# Substitutions in a minibinder against A-type ATP synthase subunit F

The target was A-type ATP synthase subunit F from an unclassified Candidatus Micrarchaeota archaeon.

Target sequence: MEKIIVIGDKQTALGFGVAGVKDSFEAKNNDAEELTAQVLAREDAGILVVTTEVMDSLSLKTRKTLQESSKPVVIVIPSTRESVGKGDDIAAMVKKAIGIELK

Starting binder: SEKARKKFIKYLIYLRDAALYLIDIYNSGESREKRKKKAKSLLKVLEENIKEFEEAIEEAKEEEDFFPSPGSYEEILRQLKRVRKNIKKFLA

Backbone model:
């Protein structure tokens, strides 16, 4: 049984949680190391998704461990702020996708 | 392969962002009709992306080129369909 586990900012954890990824966790300032250690200890962890900021907050030892991990497979994604920006960027992203595909 | 990895990451990000946009619609404080208009637009884009991803899964099966695994693609697809179902419930 392979599970997707998410550690990220509040919005990332919320988005994946609402989408149905049950193991979606917000890393607050001081608990990213502990959350990561818990995931690495799980036998059912197949994929670990972390945001760039969470990855950057980890110790060098932990980052190296994640970078070298084959189970879980570790994937780094941008936070919502990196990928979308402020205010109009969310509407622009949806409008761009709709507009390009409509024409 | 790197191609398969990039594709998986694309749909993973899209899953998060679609769900967040739906949450924003629910909580916006905008009129019911304006929220429904936004939800219909999201639904249209989501249905197109679901079809695109279903085709990508079939292609990956033929090429035996998944990242990280076939199960991971099926899980993402299932979650995209769950978001679609929630949008349809909102519109009903």
């Amino acid at each position: 049984m392979e599970k997707i586990i998410v550690i990220g900012d509040k919005q990332t954890a919320l988005g994946f949680g609402v989408a149905g990824v049950k193991d979606s966790f917000e890393a607050k300032n001081n608990d990213a190391e502990e959350l990561t250690a818990q995931v690495l200890a799980r036998e059912d962890a197949g994929i670990l998704v972390v945001t760039t900021e969470v990855m950057d907050s980890l110790s060098l030892k932990t980052r190296k461990t994640l970078q070298e991990s084959s189970k879980p497979v570790v994937i780094v994604i941008p936070s919502t702020r990196e990928s979308v920006g402020k205010g109009d960027d969310i509407a622009a992203m949806v409008k761009k996708a709709i507009g390009i595909e409509l024409k | 392969s790197e191609k398969a990895r990039k594709k998986f990451i694309k749909y993973l990000i899209y899953l998060r962002d679609a769900a967040l946009y739906l949450i924003d619609i629910y909580n916006s404080g905008e009129s019911r009709e304006k929220r429904k208009k936004k939800a219909k637009s999201l639904l249209k884009v989501l249905e197109e992306n679901i079809k695109e991803f279903e085709e990508a899964i079939e292609e990956a099966k033929e090429e035996e080129d998944f990242f990280p695994s076939p199960g991971s693609y099926e899980e993402i697809l299932r979650q995209l369909k769950r978001v679609r179902k929630n949008i349809k419930k909102f519109l009903a």

Every structure and outcome here was computed, and none was measured.

## Step 1: E48->K

E48, in the binder's second helix, had no stable contact with the target. With E48->K installed, the design was predicted to be an equivalent binder. Lysine found no partner either, which probably explains why reversing the charge mattered so little. The starting design remained the current lead.

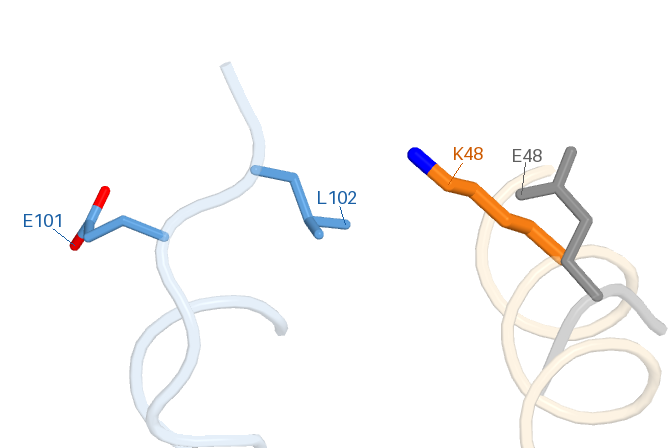
E48->K near target E101 and L102, with the old side chain in gray, the new one in orange and target residues in blue. Each close-up shows one of several predicted models, with close polar atoms joined by dashes; a bond that most other predictions lack is treated as absent in the text.

## Step 2: R16->A + D17->N + I23->V

All three positions lay in the binder's first helix. R16 hydrogen-bonded to target T12, S83 and the backbone of P78, and rested against T12, F16 and T80. D17 grazed target T80, while I23 lay against L14 and V18.

Predicted binding fell sharply, and the variant was dropped. It could not be placed on the target with confidence. Alanine lacks arginine's reach and hydrogen-bond donors, making R16->A a plausible cause, but this step could not separate the substitutions.

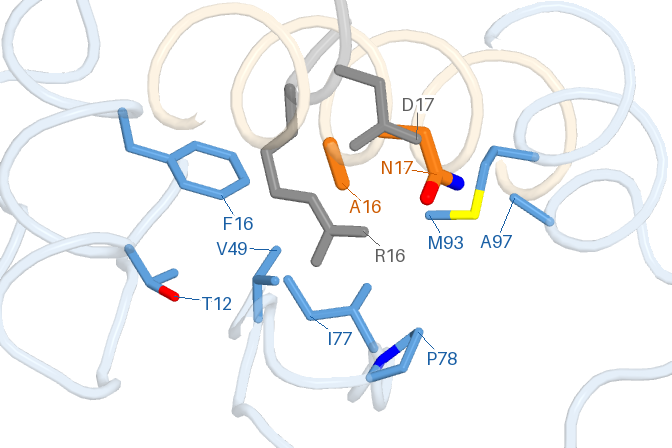
R16->A and D17->N, with target T12, F16, V49, I77 and P78 among the surrounding residues.

## Step 3: Q79->F

Q79, in the binder's third helix, lay against target A19 and G20. In the model, Q79->F appeared to improve binding, and it entered the current lead.

Phenylalanine covered target G20 and V21, in the loop following the target helix that carries A19. Glycine leaves its backbone exposed and valine is nonpolar, so a flat aromatic ring probably suited this patch better than a polar amide. The gain came even though binder V45 lost contact with target I98.

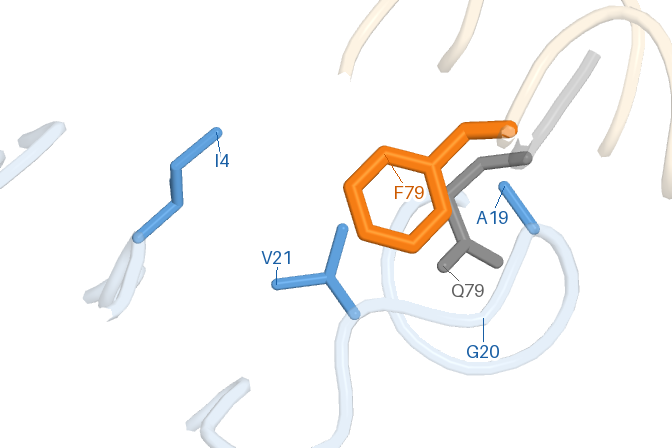
Q79->F beside target I4, A19, G20 and V21.

## Step 4: R35->K

Binder R35, in the second helix, made no lasting contact with the target. R35->K was a probable wash in the prediction and was not kept. Lysine also stayed clear of the target and preserved the charge, so the interface presumably saw little difference.

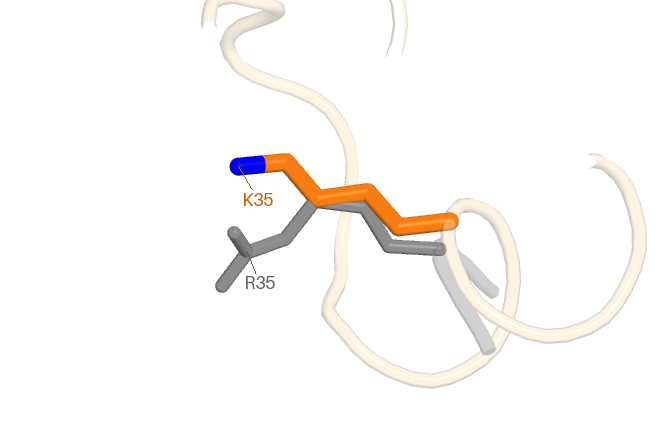
R35->K, with no target residue near enough to be drawn.

## Step 5: S72->R

S72, in the binder's third helix, only brushed target I47. Following S72->R, the binder was predicted to hold the target more strongly, and this variant became the current lead.

Arginine lay against target I47 and hydrogen-bonded to the backbone of E2. Its length likely allowed both, with the aliphatic stem covering a nonpolar side chain and the tip reaching a polar partner too distant for serine. Elsewhere, binder E75 gained contact with target I4, and binder L12 lost contact with V49.

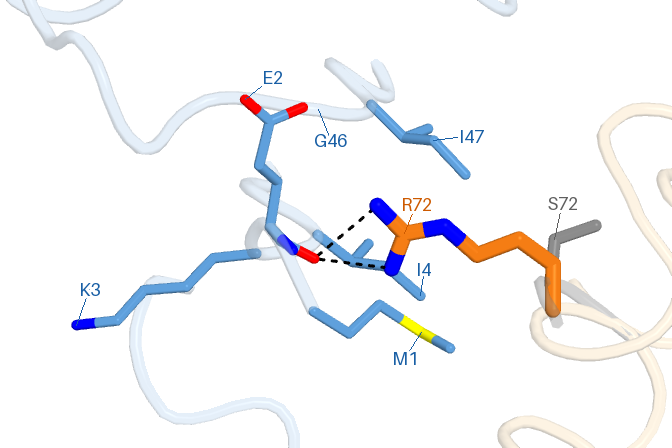
S72->R among target M1, E2, K3, I4, G46 and I47.

## Step 6: L12->K

Binder L12, in the first helix, sat against target F16 and I75. After L12->K, the predicted affinity was far lower, and leucine was retained. No reliable bound arrangement emerged. Burying a charged amine between aromatic and aliphatic side chains is costly, and that probably disrupted the hydrophobic center of the interface.

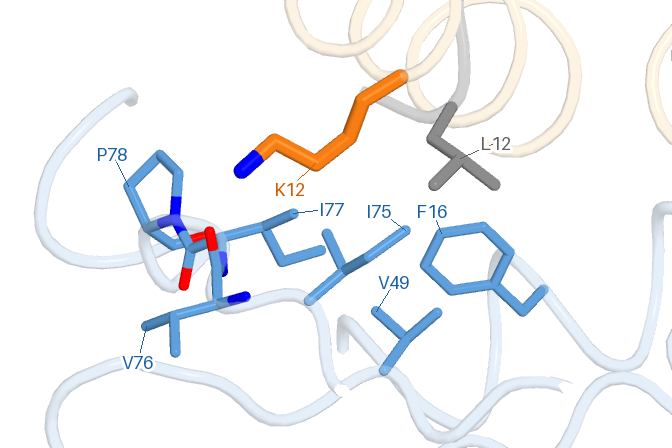
L12->K near target F16, V49, I75 and I77, with the variant superimposed on the earlier design's pose.

## Step 7: R82->E

R82, in the binder's third helix, rested on target G20. With R82->E installed, the model indicated an inferior binder, so the current lead stood.

Glutamate made no persistent contact. It may have been too short to reach the loop, and a negative charge may also be unwelcome near the end of a target helix, where backbone carbonyls tend to be exposed.

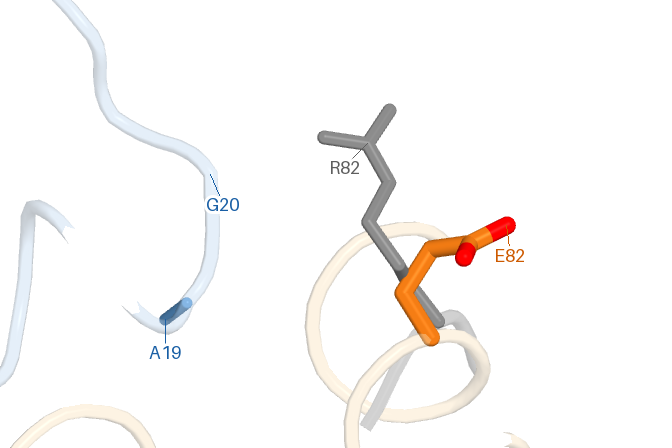
R82->E next to target A19 and G20.

## Step 8: I76->T

Binder I76, also in the third helix, made only glancing contact with target I4. Computed binding decreased with I76->T, and the substitution was set aside.

Threonine did not engage the target, and binder L12 lost its contact with target I75. Such a light touch on I4 hardly explained the drop. The smaller, more polar side chain may have given less support to the binder's own helices, loosening the interface indirectly.

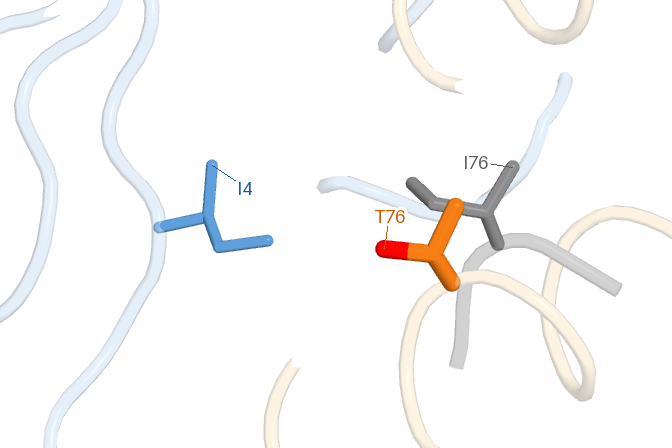
I76->T beside target I4.

## Step 9: F8->K

F8, in the binder's first helix, covered I47 and I75 on the target's strands. F8->K appeared to impair modelled binding severely and was rejected.

Lysine kept contact with target I75 but not I47, and the binder shifted position. Binder P68 also lost I47, while binder L12 and F79 picked up target V49 and I4, respectively. Those additions evidently did not compensate for replacing a broad nonpolar ring with a thin, charged side chain on a hydrophobic surface.

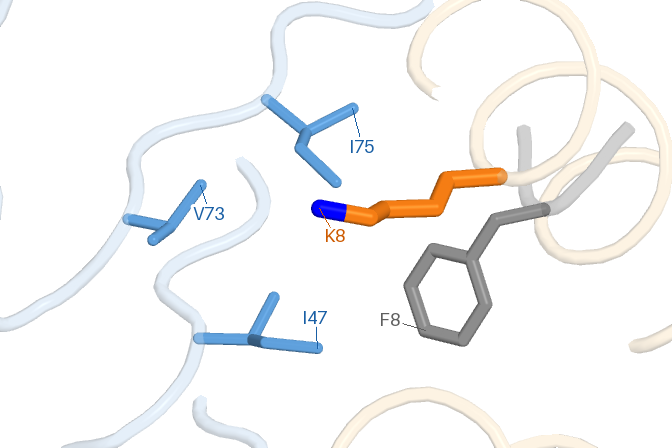
F8->K against target I47, V73 and I75.

## Step 10: K10->R

Binder K10, in the first helix, touched target I98. The prediction for K10->R was essentially a tie, leaving the current lead unchanged. Arginine touched the same residue, suggesting that either long, basic side chain could serve here.

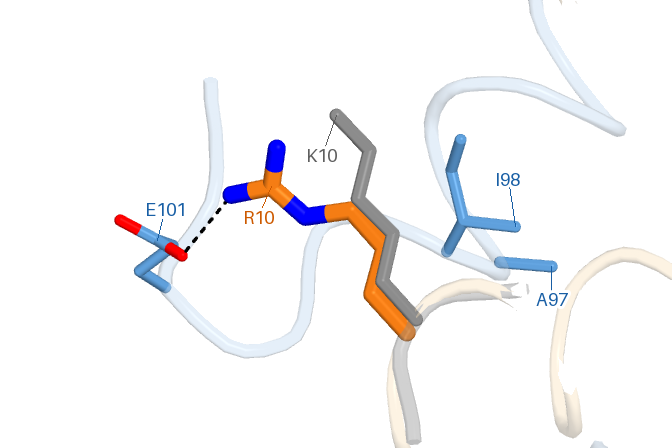
K10->R near target A97, I98 and E101.

## Step 11: R16->Y

In the current lead, binder R16 hydrogen-bonded to target T12 and the P78 backbone, and lay along T12, G15, F16 and T80. Following R16->Y, the binder was expected to bind much more weakly, and arginine stayed.

The model gave no trustworthy placement for the complex. Tyrosine is large and can hydrogen-bond, but its rigid ring and hydroxyl probably could not reproduce the geometry of arginine's flexible stem and branched tip. Bulk alone did not appear to satisfy this site.

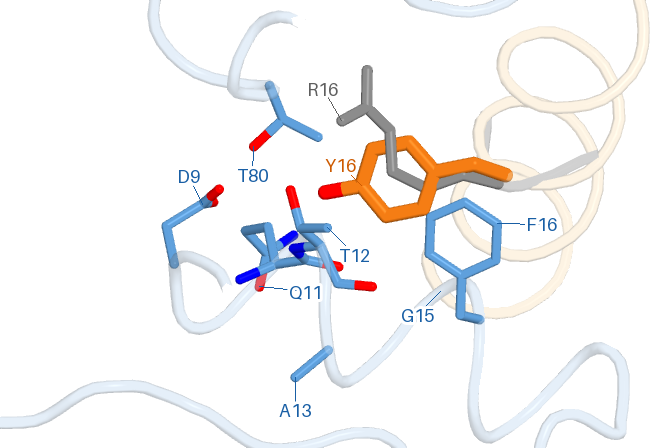
R16->Y near target T12, G15, F16 and T80, with the variant overlaid on the earlier design's pose.

## Step 12: I9->V + L20->K + R82->Y

In the binder's first helix, I9 contacted target I75, and L20 contacted Q11, L14 and G15. Binder R82 lay on target G20. After these substitutions, the computed affinity was lower, and none was carried forward.

V9 only skimmed target I75 and I77. K20 touched Q11 and T80 but gave up L14 and G15, while Y82 covered A19 and G20. Binder F67 also lost target I75. Thinner nonpolar coverage at positions 9 and 20 was a reasonable explanation, although no individual effect was isolated.

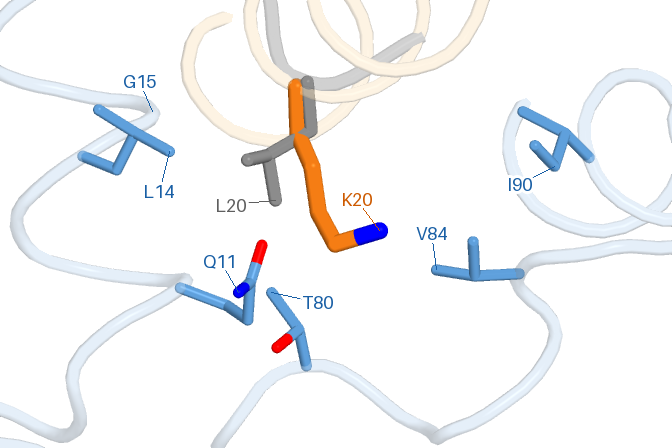
L20->K with target Q11, L14, G15, T80, V84 and I90.

## Step 13: V45->E + P68->L + N86->L

V45, in the binder's second helix, touched target V94. P68, in the loop before the third helix, touched target I47, and N86, within that helix, had no regular partner. With all three substitutions installed, the design was predicted to be a superior binder and became the current lead.

L68 spanned target I47 and V73, whereas E45 merely grazed I100 and L86 grazed V18. Binder L12 regained target V49. Binder R5 lost a hydrogen bond to the target V74 backbone, binder A19 lost target A19, and binder F67 lost V73. Leucine's reach across the hydrophobic strands may have helped, but the gain could be credited only to the combination.

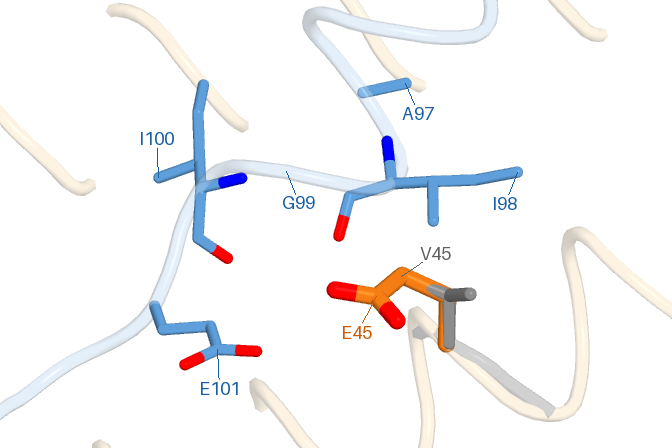
V45->E near target A97, I98, I100 and E101, with the old binder superimposed on the new pose.

## Step 14: R16->P + E52->D + E75->D

Binder R16 still hydrogen-bonded to target T12 and the P78 backbone, and touched F16 and T80. E52, in the binder's second helix, brushed target L102, and E75, in the third, lay against I4. Predicted binding went down, so the current lead was kept.

P16 touched target G15, F16 and T80 without the hydrogen bonds. The shorter aspartates fell back, with D52 leaving the target and D75 just reaching I4. As the binder shifted, its I76 gained target I4, its F67 lost I75 and its R72 lost M1. Any of the substitutions could have contributed.

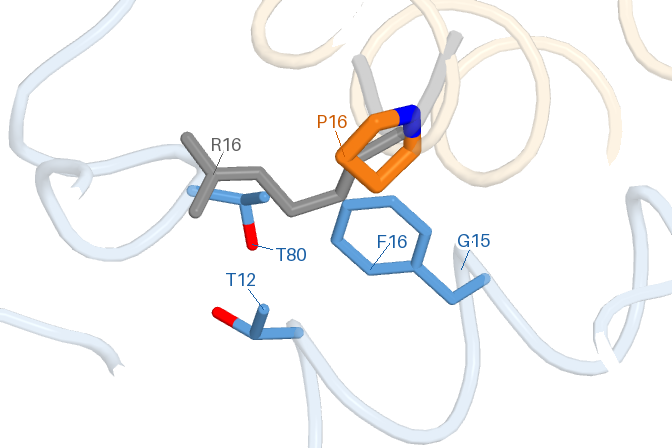
R16->P with target T12, G15, F16 and T80, the old binder overlaid on the new pose.

## Step 15: R16->P

Here proline alone replaced binder R16, the residue that bridged target T12 and the P78 backbone. In the model, R16->P again appeared to impair binding and was discarded.

P16 touched target G15 and F16, the binder moved, and binder I23 gained target V94. The aspartates of step 14 were therefore not needed to produce a loss. Proline cannot donate hydrogen bonds and tends to distort helices. Loss of arginine's polar anchoring fit every replacement tried here, though the contacts did not explain why proline was less damaging than tyrosine.

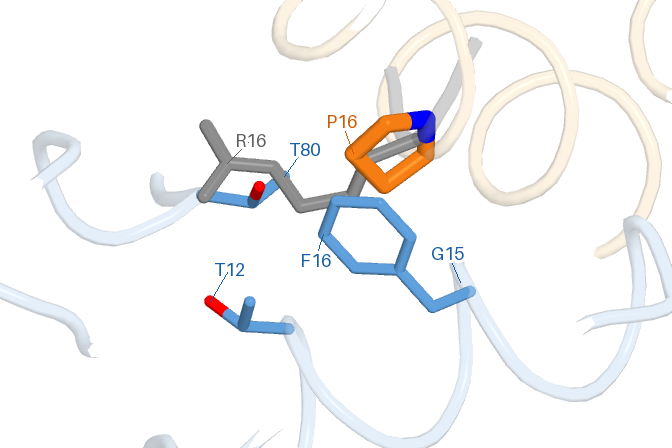
R16->P on its own beside target T12, G15, F16 and T80, with the old binder aligned to the new pose.

## Step 16: K40->R

Binder K40, in the second helix, had no consistent target contact. K40->R was a probable wash for predicted binding and was not adopted. Arginine likewise stayed off the target. Binder R82 gained a hydrogen bond to the target V18 backbone, without an evident overall benefit.

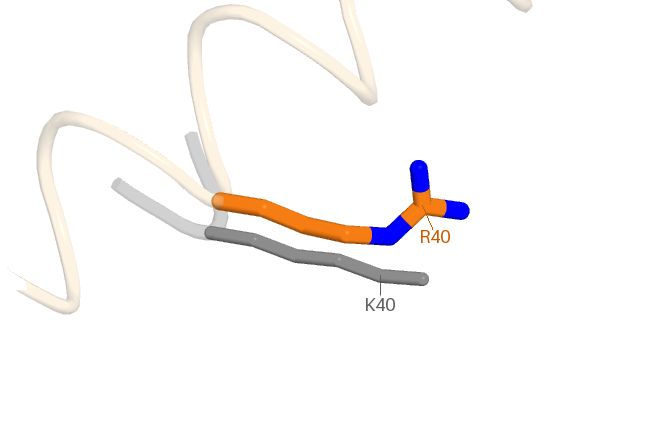
K40->R, with no target residue within drawing range.

## The final design and what the target favored

The best design came from step 13 and carried V45->E + P68->L + S72->R + Q79->F + N86->L. Its interface was modelled with confidence, and it was predicted to bind far better than the starting design.

Final binder: SEKARKKFIKYLIYLRDAALYLIDIYNSGESREKRKKKAKSLLKELEENIKEFEEAIEEAKEEEDFFLSPGRYEEILRFLKRVRKLIKKFLA

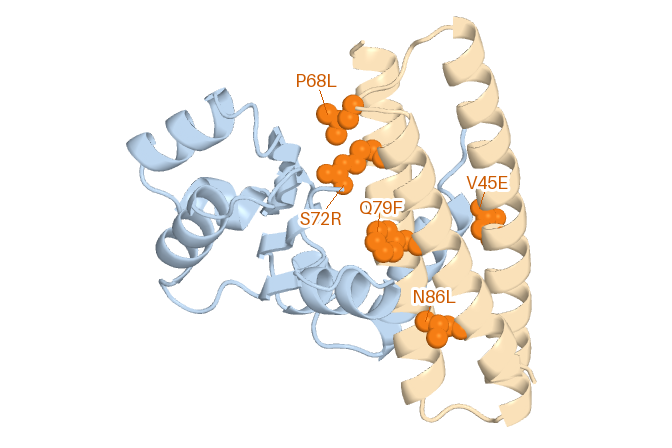
The whole final complex, with the target in pale blue, the binder in pale orange and side chains that differ from the start as orange spheres.

The predictions favored a nonpolar face on the binder's first helix. F8, I9, L12 and I13 covered the target's strands around V49, I75 and I77, while L15, A19, L20 and I23 met the target helix from Q11 to A19. Lysine at binder position 8 or 12 was especially damaging, whereas support for I9 and L20 came from a combined substitution. At position 16, the predictions favored arginine, hydrogen-bonded to target T12 and the P78 backbone, over every replacement tried.

The gains came around this center. The models preferred an aromatic ring at binder position 79 over target G20 and V21, and arginine at 72 reaching past I47 to the E2 backbone. Leucine at 68, against target I47 and V73, belonged to a successful combination but was never tested alone.

The predictions argued against charges on the hydrophobic patch, threonine in place of binder I76, and glutamate in place of binder R82. Exchanges among charged residues at binder positions 10, 35, 40 and 48 made little computed difference.